The target was a DUF1902 domain-containing protein from Pseudonocardiaceae. Its binding site spanned loops, strands and helices, mixing acidic side chains with hydrophobic patches.

Target sequence: MNSTIAIMLQFDWGTGPFWVSVDGEIPYDCCPDEINEVVPLSDELIDAVAEWDERMQRTYNDDVPQDSGIQDPEEEARWKDEGRELARRLKAEVGADVRVEYAPLGGAVEIIEG

Starting antibody Fv: VH: QVQLQESGPGLVKPSETLSLTCTVSGGSVSSGGKNWGWIRQPPGKGLEWIGSIYYNGLAIYNPSLKSRVTISVDTSKNQFSLKMNSMTAADTAVYYCARMLKLYDYGSGNQISGYFPYWGQGTLVTVSS VL: QSALTQPPSVSGAPGQRVAISCTGSSADIGAGNLVHWYQQLPRTAPKLLIYGGSKRASGVPDRFSGSQSGTSASLVITGLQPEDEADYFCQSTESLSKRAVFGTGTKVTVL

Predicted complex (target, then binder):
């Protein structure tokens, strides 16, 4: 029997952005340069996810960590929507047999349908 | 298996800068999804986290130390480093480098937590005139 | 940065049960922050014992267990053995800052 793989795209500072679960076990984080060891993804998608992640990663405010993030609410909303679109592209590349989820920053987990 | 070894001076004069290096073997400092950390322990006292560095260069520091601490990575030497300015006698401690891994917990509102499964042996740094 | 609070020491006879508490703020434990535990034998580096609140690291006997609720976590050692005499530290991650925070440490003495 093949392993059951689930992948969640979720941002947080100092981690991620891919989260991999094998056979229903607790997810572990997986960076863009490791994800091809789990599932084959195009370089274009991996690079797009890495750029999306880095844009928010560099917003970490070391002096006042609670102020971290994209400050313009419209820009933040666009960044979250871009993450959702990246999760849809991820689902299209991995196909029906891999469950894909997206967790927008501050929001509930969304199942991404193929 | 990832192995970690601290190196640097055992003696530092007051007001000078400490420079320590952690050499990583059995893996790469640039390995994604992994952080590297520095922790210290004054003689007879507890553990104090100094800071961690993430694969993309983001460093997060203990706020009581951040004004005088820099953590950096040298991928060409497979090393990460600690620089701490303005040393005083209170900074005398065993300094550890460690690998940090992350966990995700669905049940706690998607909380992410870091922990340290692998540690170097530690190096004693004494601050004395 | 504040530390997680642990009792300075606990003791027990061989075969007995000891428990070590670890208490933090809502930002350090109370938001569901997972707590990890380390054992430090004399003159050695700390060793991961429990991670993710309750999971034992590889090679850790099942007489070690971890749990957490609210702003507190607990490490329990049953069937206390002489080799369990060590310092024990809890550790969590602050919710917003993502900073690691260690507990004050507990010395376990086997009588």
């Amino acid at each position: 029997m093949n392993s059951t793989i689930a992948i969640m795209l979720q941002f947080d500072w100092g981690t991620g952005p891919f989260w991999v679960s094998v056979d229903g076990e607790i997810p572990y984080d997986c960076c863009p340069d490791e994800i091809n060891e789990v599932v084959p993804l195009s370089d274009e998608l991996i690079d797009a996810v890495a750029e999306w992640d880095e844009r928010m990663q560099r917003t970490y405010n070391d002096d006042v960590p609670q102020d971290s993030g994209i400050q313009d609410p419209e820009e933040e909303a666009r960044w979250k929507d871009e993450g959702r679109e990246l999760a849809r592209r991820l689902k299209a590349e991995v196909g029906a047999d891999v469950r894909v989820e997206y967790a927008p920053l501050g929001g509930a987990v969304e199942i991404i349908e193929g | 298996q990832v192995q970690l070894q601290e190196s640097g001076p055992g003696l530092v004069k007051p007001s000078e800068t400490l420079s320590l290096t952690c050499t990583v073997s059995g893996g790469s400092v640039s390995s994604g999804g992994k952080n590297w950390g520095w922790i210290r322990q004054p003689p007879g006292k507890g553990l104090e986290w100094i800071g961690s560095i993430y694969y993309n260069g983001l460093a997060i520091y203990n706020p009581s130390l951040k004004s005088r601490v820099t953590i950096s990575v040298d991928t060409s030497k497979n090393q990460f480093s600690l620089k701490m300015n303005s040393m005083t006698a209170a900074d005398t401690a065993v300094y550890y480098c460690a690998r940090m891994l992350k966990l995700y917990d669905y049940g706690s509102g998607n909380q992410i937590s870091g922990y340290f499964p692998y540690w170097g042996q530690g190096t004693l740094v004494t601050v004395s005139s | 940065q504040s530390a997680l609070t642990q009792p300075p020491s606990v003791s027990g006879a061989p075969g007995q049960r000891v428990a070590i508490s670890c208490t933090g703020s809502s930002a350090d434990i109370g938001a569901g922050n997972l707590v990890h535990w380390y054992q430090q034998l004399p003159r050695t580096a700390p060793k991961l014992l429990i991670y993710g609140g309750s999971k034992r690291a590889s090679g850790v006997p099942d007489r070690f267990s971890g749990s957490q609720s609210g702003t507190s976590a607990s490490l329990v050692i049953t069937g206390l053995q002489p080799e369990d005499e060590a310092d024990y530290f809890c550790q969590s991650t602050e919710s917003l800052s993502k900073r690691a925070v260690f507990g004050t440490g507990t010395k376990v003495t086997v009588l």

All structures and binding effects here were predicted by computation, and none was an experimental finding. Residues are numbered sequentially along each chain, with the antibody's marked heavy or light.

In the starting design, the first template, the heavy CDR3 loop covered target Trp19 and heavy CDR2 met target Tyr60. Lysines from both chains paired with target acids.

## Mutant 1: light 97 and 98

Light Ser97 to Asn with light Lys98 to His was predicted to diminish binding. The serine had made a backbone hydrogen bond to target Tyr60 and rested against Pro65, while the lysine had formed a salt bridge with target Asp12. The mutant could not be placed reliably on the target. Histidine is mostly uncharged, so a lost ion pair was one plausible cause.

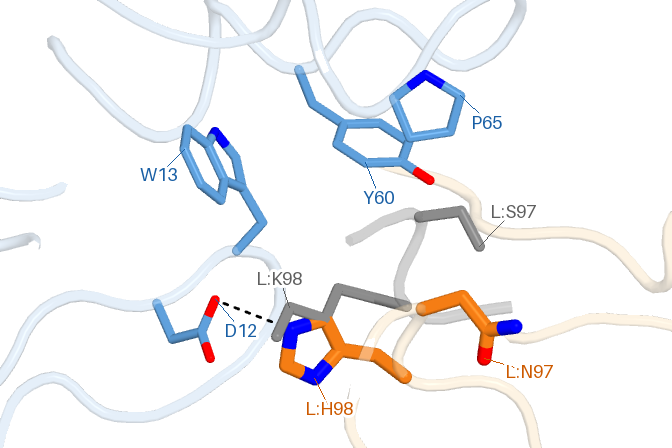
Light Ser97 to Asn and Lys98 to His, with old side chains gray, new ones orange, and target Asp12, Tyr60 and Pro65 blue. Here and below, any dashes link polar atoms that lie close in one sampled model; the text follows the consensus of the predictions, so the two can differ.

## Mutant 2: heavy 33

Heavy Gly33 to Ser was predicted to be tolerated. Glycine had grazed target Asp29, Cys31 and Glu34, and serine still brushed the latter two. A small side chain apparently fitted without adding anything, and the template was unchanged.

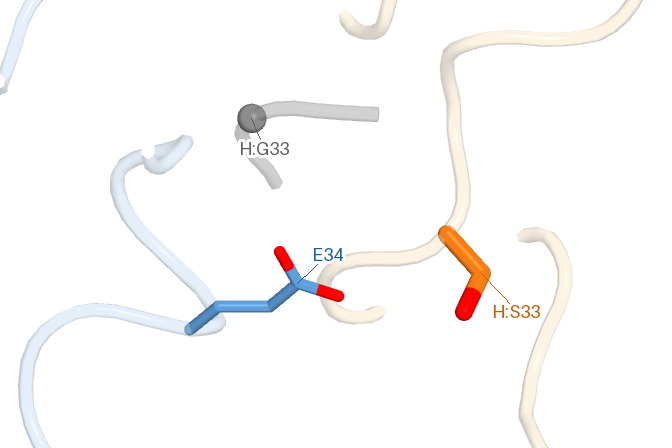
Heavy Gly33 to Ser near target Glu34, with the old binder overlaid on the new pose.

## Mutant 3: heavy 31 and light 96

Computed binding went down with heavy Ser31 to Gly and light Leu96 to Gly. The serine had only skimmed target Glu34, whereas the leucine had lain against target Gln66. No dependable complex emerged. Glycine removes packing surface and loosens loops, and either effect could have contributed.

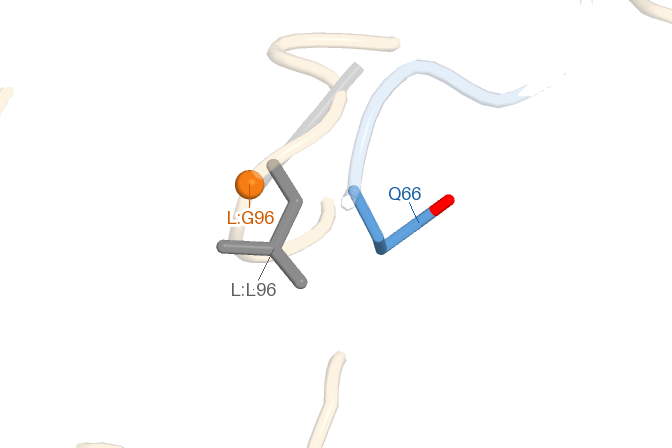
Light Leu96 to Gly beside target Gln66.

## Mutant 4: heavy 54 and 106

Heavy Tyr54 to Glu with heavy Tyr106 to Arg underperformed in silico. Heavy Tyr54 had covered target Gly14, and heavy Tyr106 had touched target Pro27 and hydrogen-bonded to Glu101. The new binding geometry was uncertain. Glutamate may have been unwelcome near this acidic surface, but the pair could not separate the two effects.

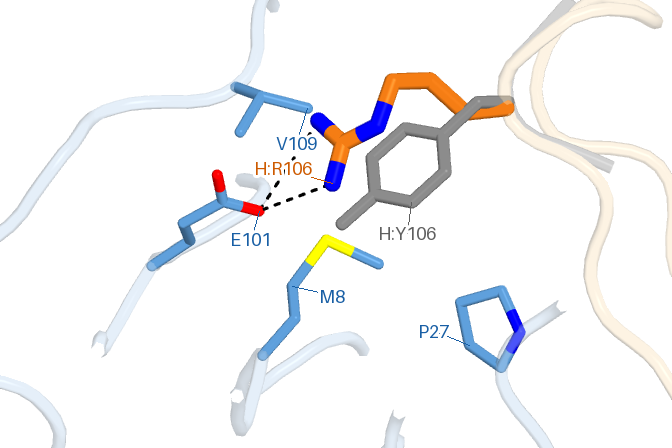
Heavy Tyr106 to Arg near target Pro27 and Glu101.

## Mutant 5: heavy 61 and 104

Heavy Tyr61 to Phe and heavy Tyr104 to Phe left computed binding about level and were not kept. Heavy Phe61 still grazed target Asp62. Heavy Phe104 lost the hydrogen bond to target Gln10 but stayed against Met8, Gln10, Trp19 and Pro27, suggesting that the hydroxyl was dispensable while the ring remained.

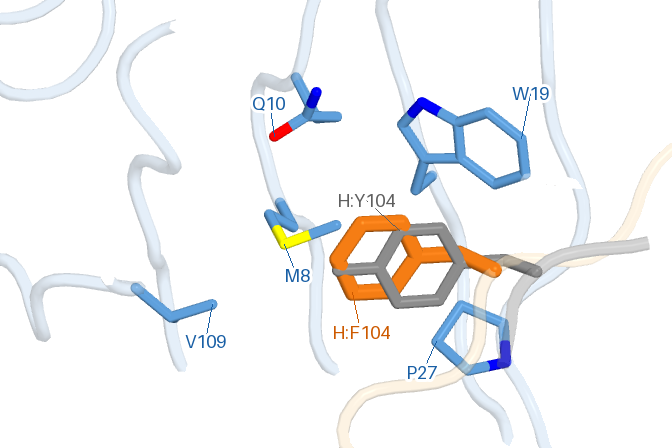
Heavy Tyr104 to Phe among target Met8, Gln10, Trp19 and Pro27.

## Mutant 6: heavy 56

For heavy Asn56 to His, the predicted effect was neutral. Faint contacts with target Glu54 and Gln57 disappeared, while heavy Lys102 gained a salt bridge to target Asp29. The position seemed peripheral, and the template stood.

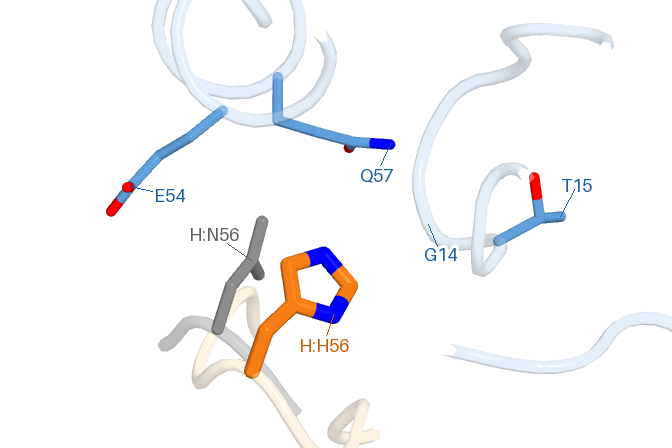
Heavy Asn56 to His near target Glu54 and Gln57.

## Mutant 7: heavy 54 and light 55

Heavy Tyr54 to Gln with light Lys55 to Leu was predicted to be damaging. The original residues had leaned on target Gly14 and Ile26, respectively, and the mutant found no convincing placement. Both mutants lacking heavy Tyr54 had now suffered, perhaps because a flat ring suits the exposed backbone of a glycine, although each carried another mutation.

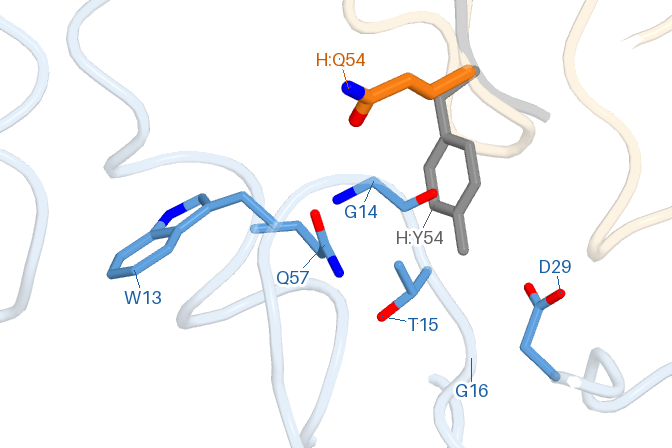
Heavy Tyr54 to Gln near target Trp13, Gly14 and Thr15.

## Mutant 8: heavy 58 and light 97

With heavy Leu58 to Asp and light Ser97 to Arg, computed binding went down sharply. The leucine had nestled against target Trp13 and Tyr60, and the serine against Tyr60 and Pro65. The new contacts could not be modelled confidently. Burying a carboxylate among aromatic rings could have been costly, as could squeezing arginine into a serine's space.

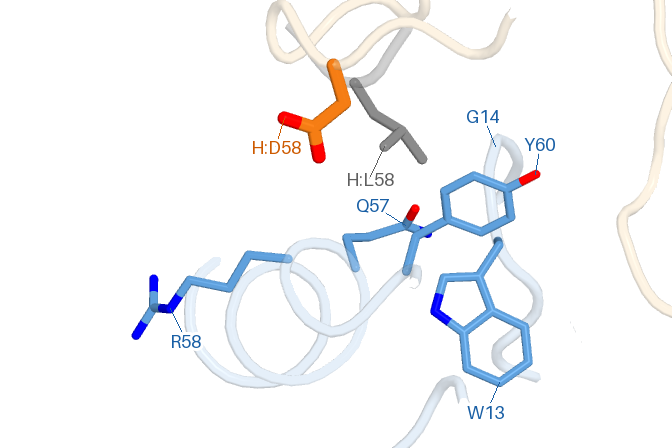
Heavy Leu58 to Asp near target Trp13 and Tyr60, with the mutant overlaid on the template's pose.

## Mutant 9: heavy 103 and 112

Heavy Leu103 to Ile with heavy Ile112 to Thr was predicted to boost binding, and this became the template. Heavy Ile103 reached target Ile26, where leucine had made no lasting contact. Heavy Thr112 stayed against target Asp12 and Trp19 and added a hydrogen bond to Asp12; threonine keeps isoleucine's branched shape while offering a hydroxyl. Either gain might have outweighed the lost hydrogen bond between heavy Tyr104 and target Gln10.

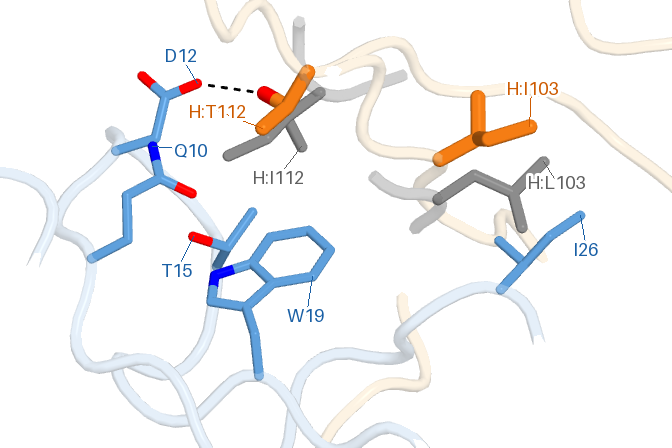
Heavy Leu103 to Ile and Ile112 to Thr with target Asp12, Trp19 and Ile26.

## Mutant 10: heavy 56 and 106

Heavy Asn56 to His with heavy Tyr106 to Arg greatly outperformed the template in silico, and both were carried forward. Arginine replaced a hydrogen bond to target Glu101 with a salt bridge, and heavy Asn110 gained packing and a hydrogen bond at target Gln10. The histidine lost a faint contact with target Gln57 and had earlier been neutral alone, making charge pairing the likelier explanation. That also cast suspicion on heavy Glu54 in mutant 4.

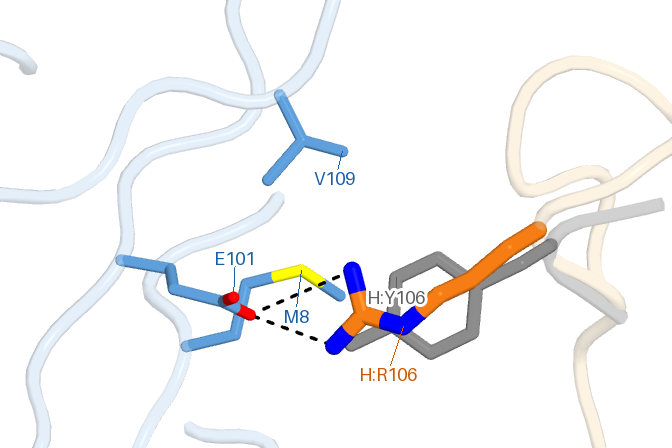
Heavy Tyr106 to Arg with target Met8, Glu101 and Val109.

## Mutant 11: heavy 112 and light 55

Heavy Thr112 to Phe with light Lys55 to Phe had a negative predicted effect. Light Phe55 still met target Ile26. Heavy Phe112 kept the packing against target Asp12, Thr15 and Trp19 but hydrogen-bonded to Asp12 only through its backbone. Its bulk may have disturbed the loop, since heavy Lys102 left target Trp19 and heavy Tyr104 left target Pro27.

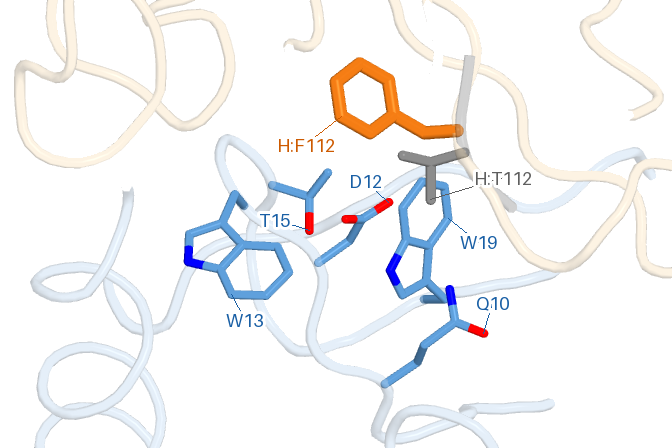
Heavy Thr112 to Phe near target Asp12, Thr15 and Trp19.

## Mutant 12: heavy 106 and 112

Reverting heavy Arg106 to Tyr and heavy Thr112 to Ile was predicted to be severely damaging. The salt bridge to target Glu101 became a hydrogen bond, and the hydrogen bond to target Asp12 vanished. New packing between the tyrosine and target Val109 did not compensate, supporting the inference that these acids favored charged or hydrogen-bonding partners over extra nonpolar surface.

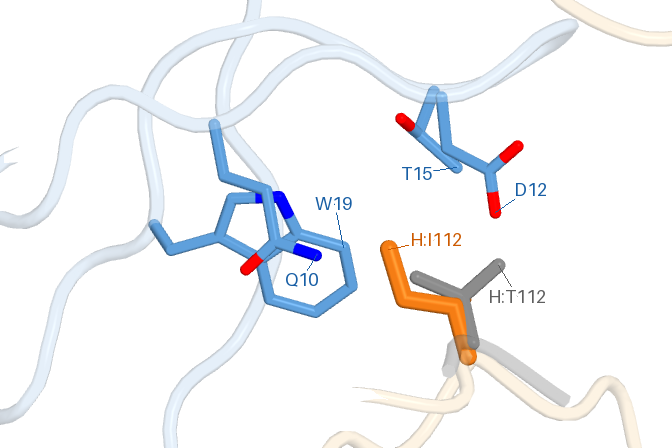
Heavy Thr112 to Ile near target Asp12, Thr15 and Trp19.

## Mutant 13: heavy 103 and light 94

Heavy Ile103 to Leu with light Glu94 to Asp underperformed by a wide margin in silico. Leucine still touched target Ile26, and neither light-chain acid engaged the target steadily, so direct contacts did not explain the drop. Altered loop shape was possible, as heavy Lys102 lost contacts with target Gly14 and Trp19.

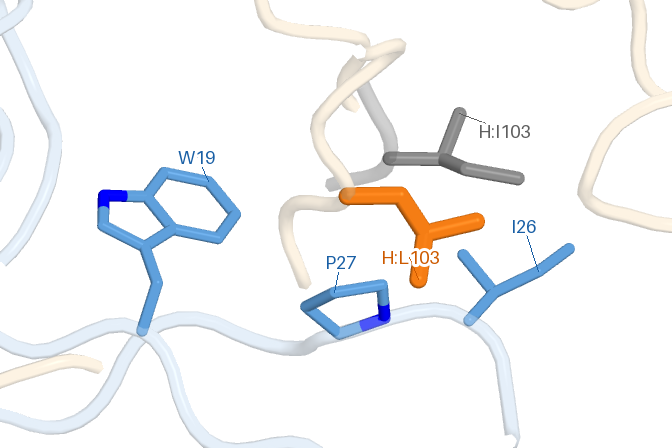
Heavy Ile103 to Leu near target Trp19, Ile26 and Pro27.

## Mutant 14: light 51 and 97

Light Tyr51 to Phe, in the framework, and light Ser97 to Asn together were predicted to diminish binding. Phenylalanine stayed on target Ile26, and asparagine preserved the contacts with target Tyr60 and Pro65. Heavy Lys102 exchanged packing against target Trp19 for a salt bridge to Asp29, but no clear cause emerged.

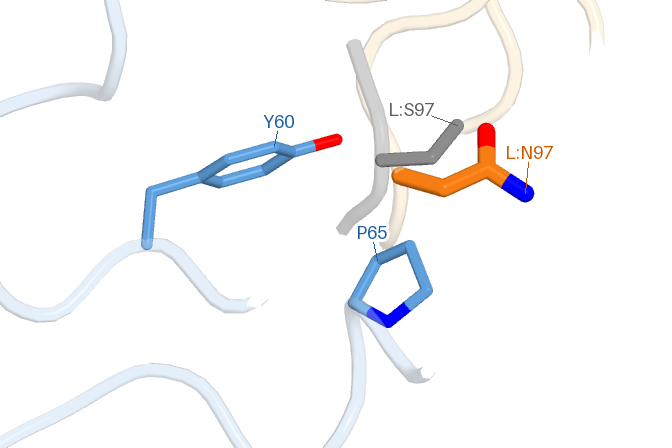
Light Ser97 to Asn beside target Tyr60 and Pro65.

## Mutant 15: heavy 35

Heavy Asn35 to Ser was predicted to be advantageous and entered the template. Serine gave up asparagine's hydrogen bond to the backbone of target Gly14, now scarcely reaching it. However, heavy Tyr55 gained contact with target Gly16 and a hydrogen bond to Asp53, and heavy Lys102 formed a salt bridge with target Asp29. The smaller side chain may have let its neighbors settle more favorably.

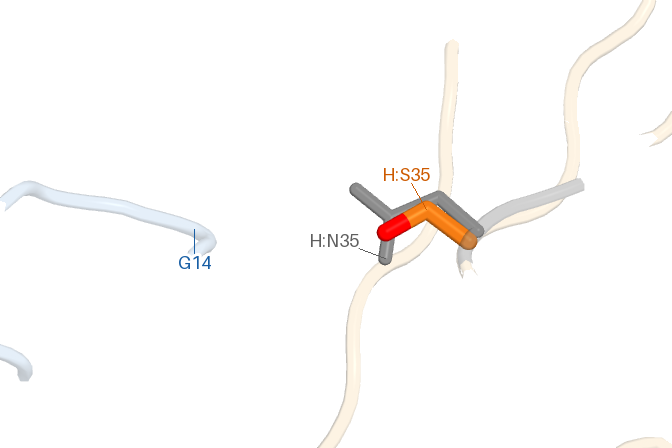
Heavy Asn35 to Ser beside target Gly14.

## Mutant 16: heavy 108

With heavy Ser108 to Arg, computed binding went down. Neither residue contacted the target consistently, leaving the loss unexplained. Extra positive charge alone was apparently not enough at this acidic site.

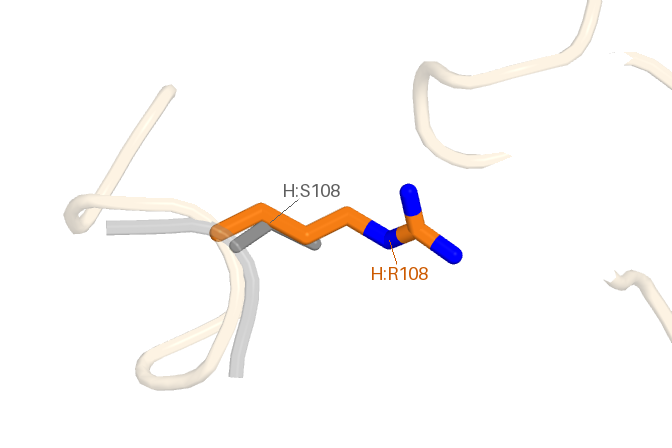
Heavy Ser108 to Arg, with no target residue close enough to draw.

## The resulting design

Mutant 15 was the best overall, with a confidently modelled interface and far better predicted binding than the start. It carried heavy Asn35 to Ser, Asn56 to His, Leu103 to Ile, Tyr106 to Arg and Ile112 to Thr.

Final sequence: VH: QVQLQESGPGLVKPSETLSLTCTVSGGSVSSGGKSWGWIRQPPGKGLEWIGSIYYHGLAIYNPSLKSRVTISVDTSKNQFSLKMNSMTAADTAVYYCARMLKIYDRGSGNQTSGYFPYWGQGTLVTVSS VL: QSALTQPPSVSGAPGQRVAISCTGSSADIGAGNLVHWYQQLPRTAPKLLIYGGSKRASGVPDRFSGSQSGTSASLVITGLQPEDEADYFCQSTESLSKRAVFGTGTKVTVL

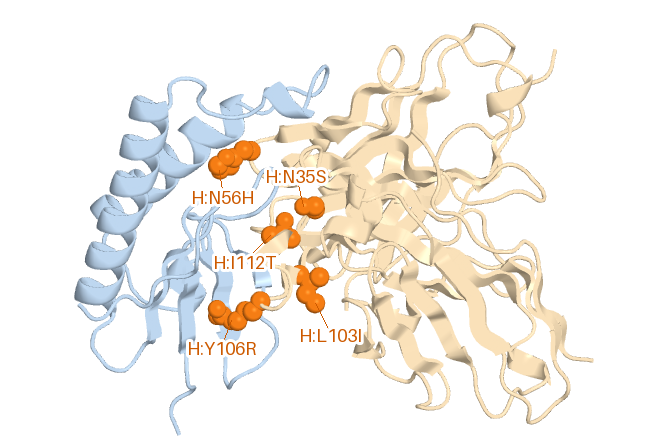
The final complex, with the target pale blue, the binder pale orange and mutated side chains as orange spheres.

The predictions favored well-placed partners for the target's acids, especially arginine at heavy 106 for Glu101 and a small hydroxyl-bearing side chain at heavy 112 for Asp12. Light Lys98 also paired with target Asp12, heavy Lys102 with Asp29, and heavy Lys66 and light Arg99 with Asp62.

For packing, they favored an aromatic ring at heavy 104 against target Trp19, isoleucine at heavy 103 against Ile26, tyrosines at heavy 54 and 55 over Gly14 and Gly16, and leucine at heavy 58 against Tyr60. Serine suited heavy 35 and light 97.

They disfavored acids at heavy 54 and 58, larger hydrophobic residues at heavy 112, loss of the charge at light 98, and an unpartnered arginine at heavy 108. All but the last of these cautions came from paired mutations and therefore remained inferences.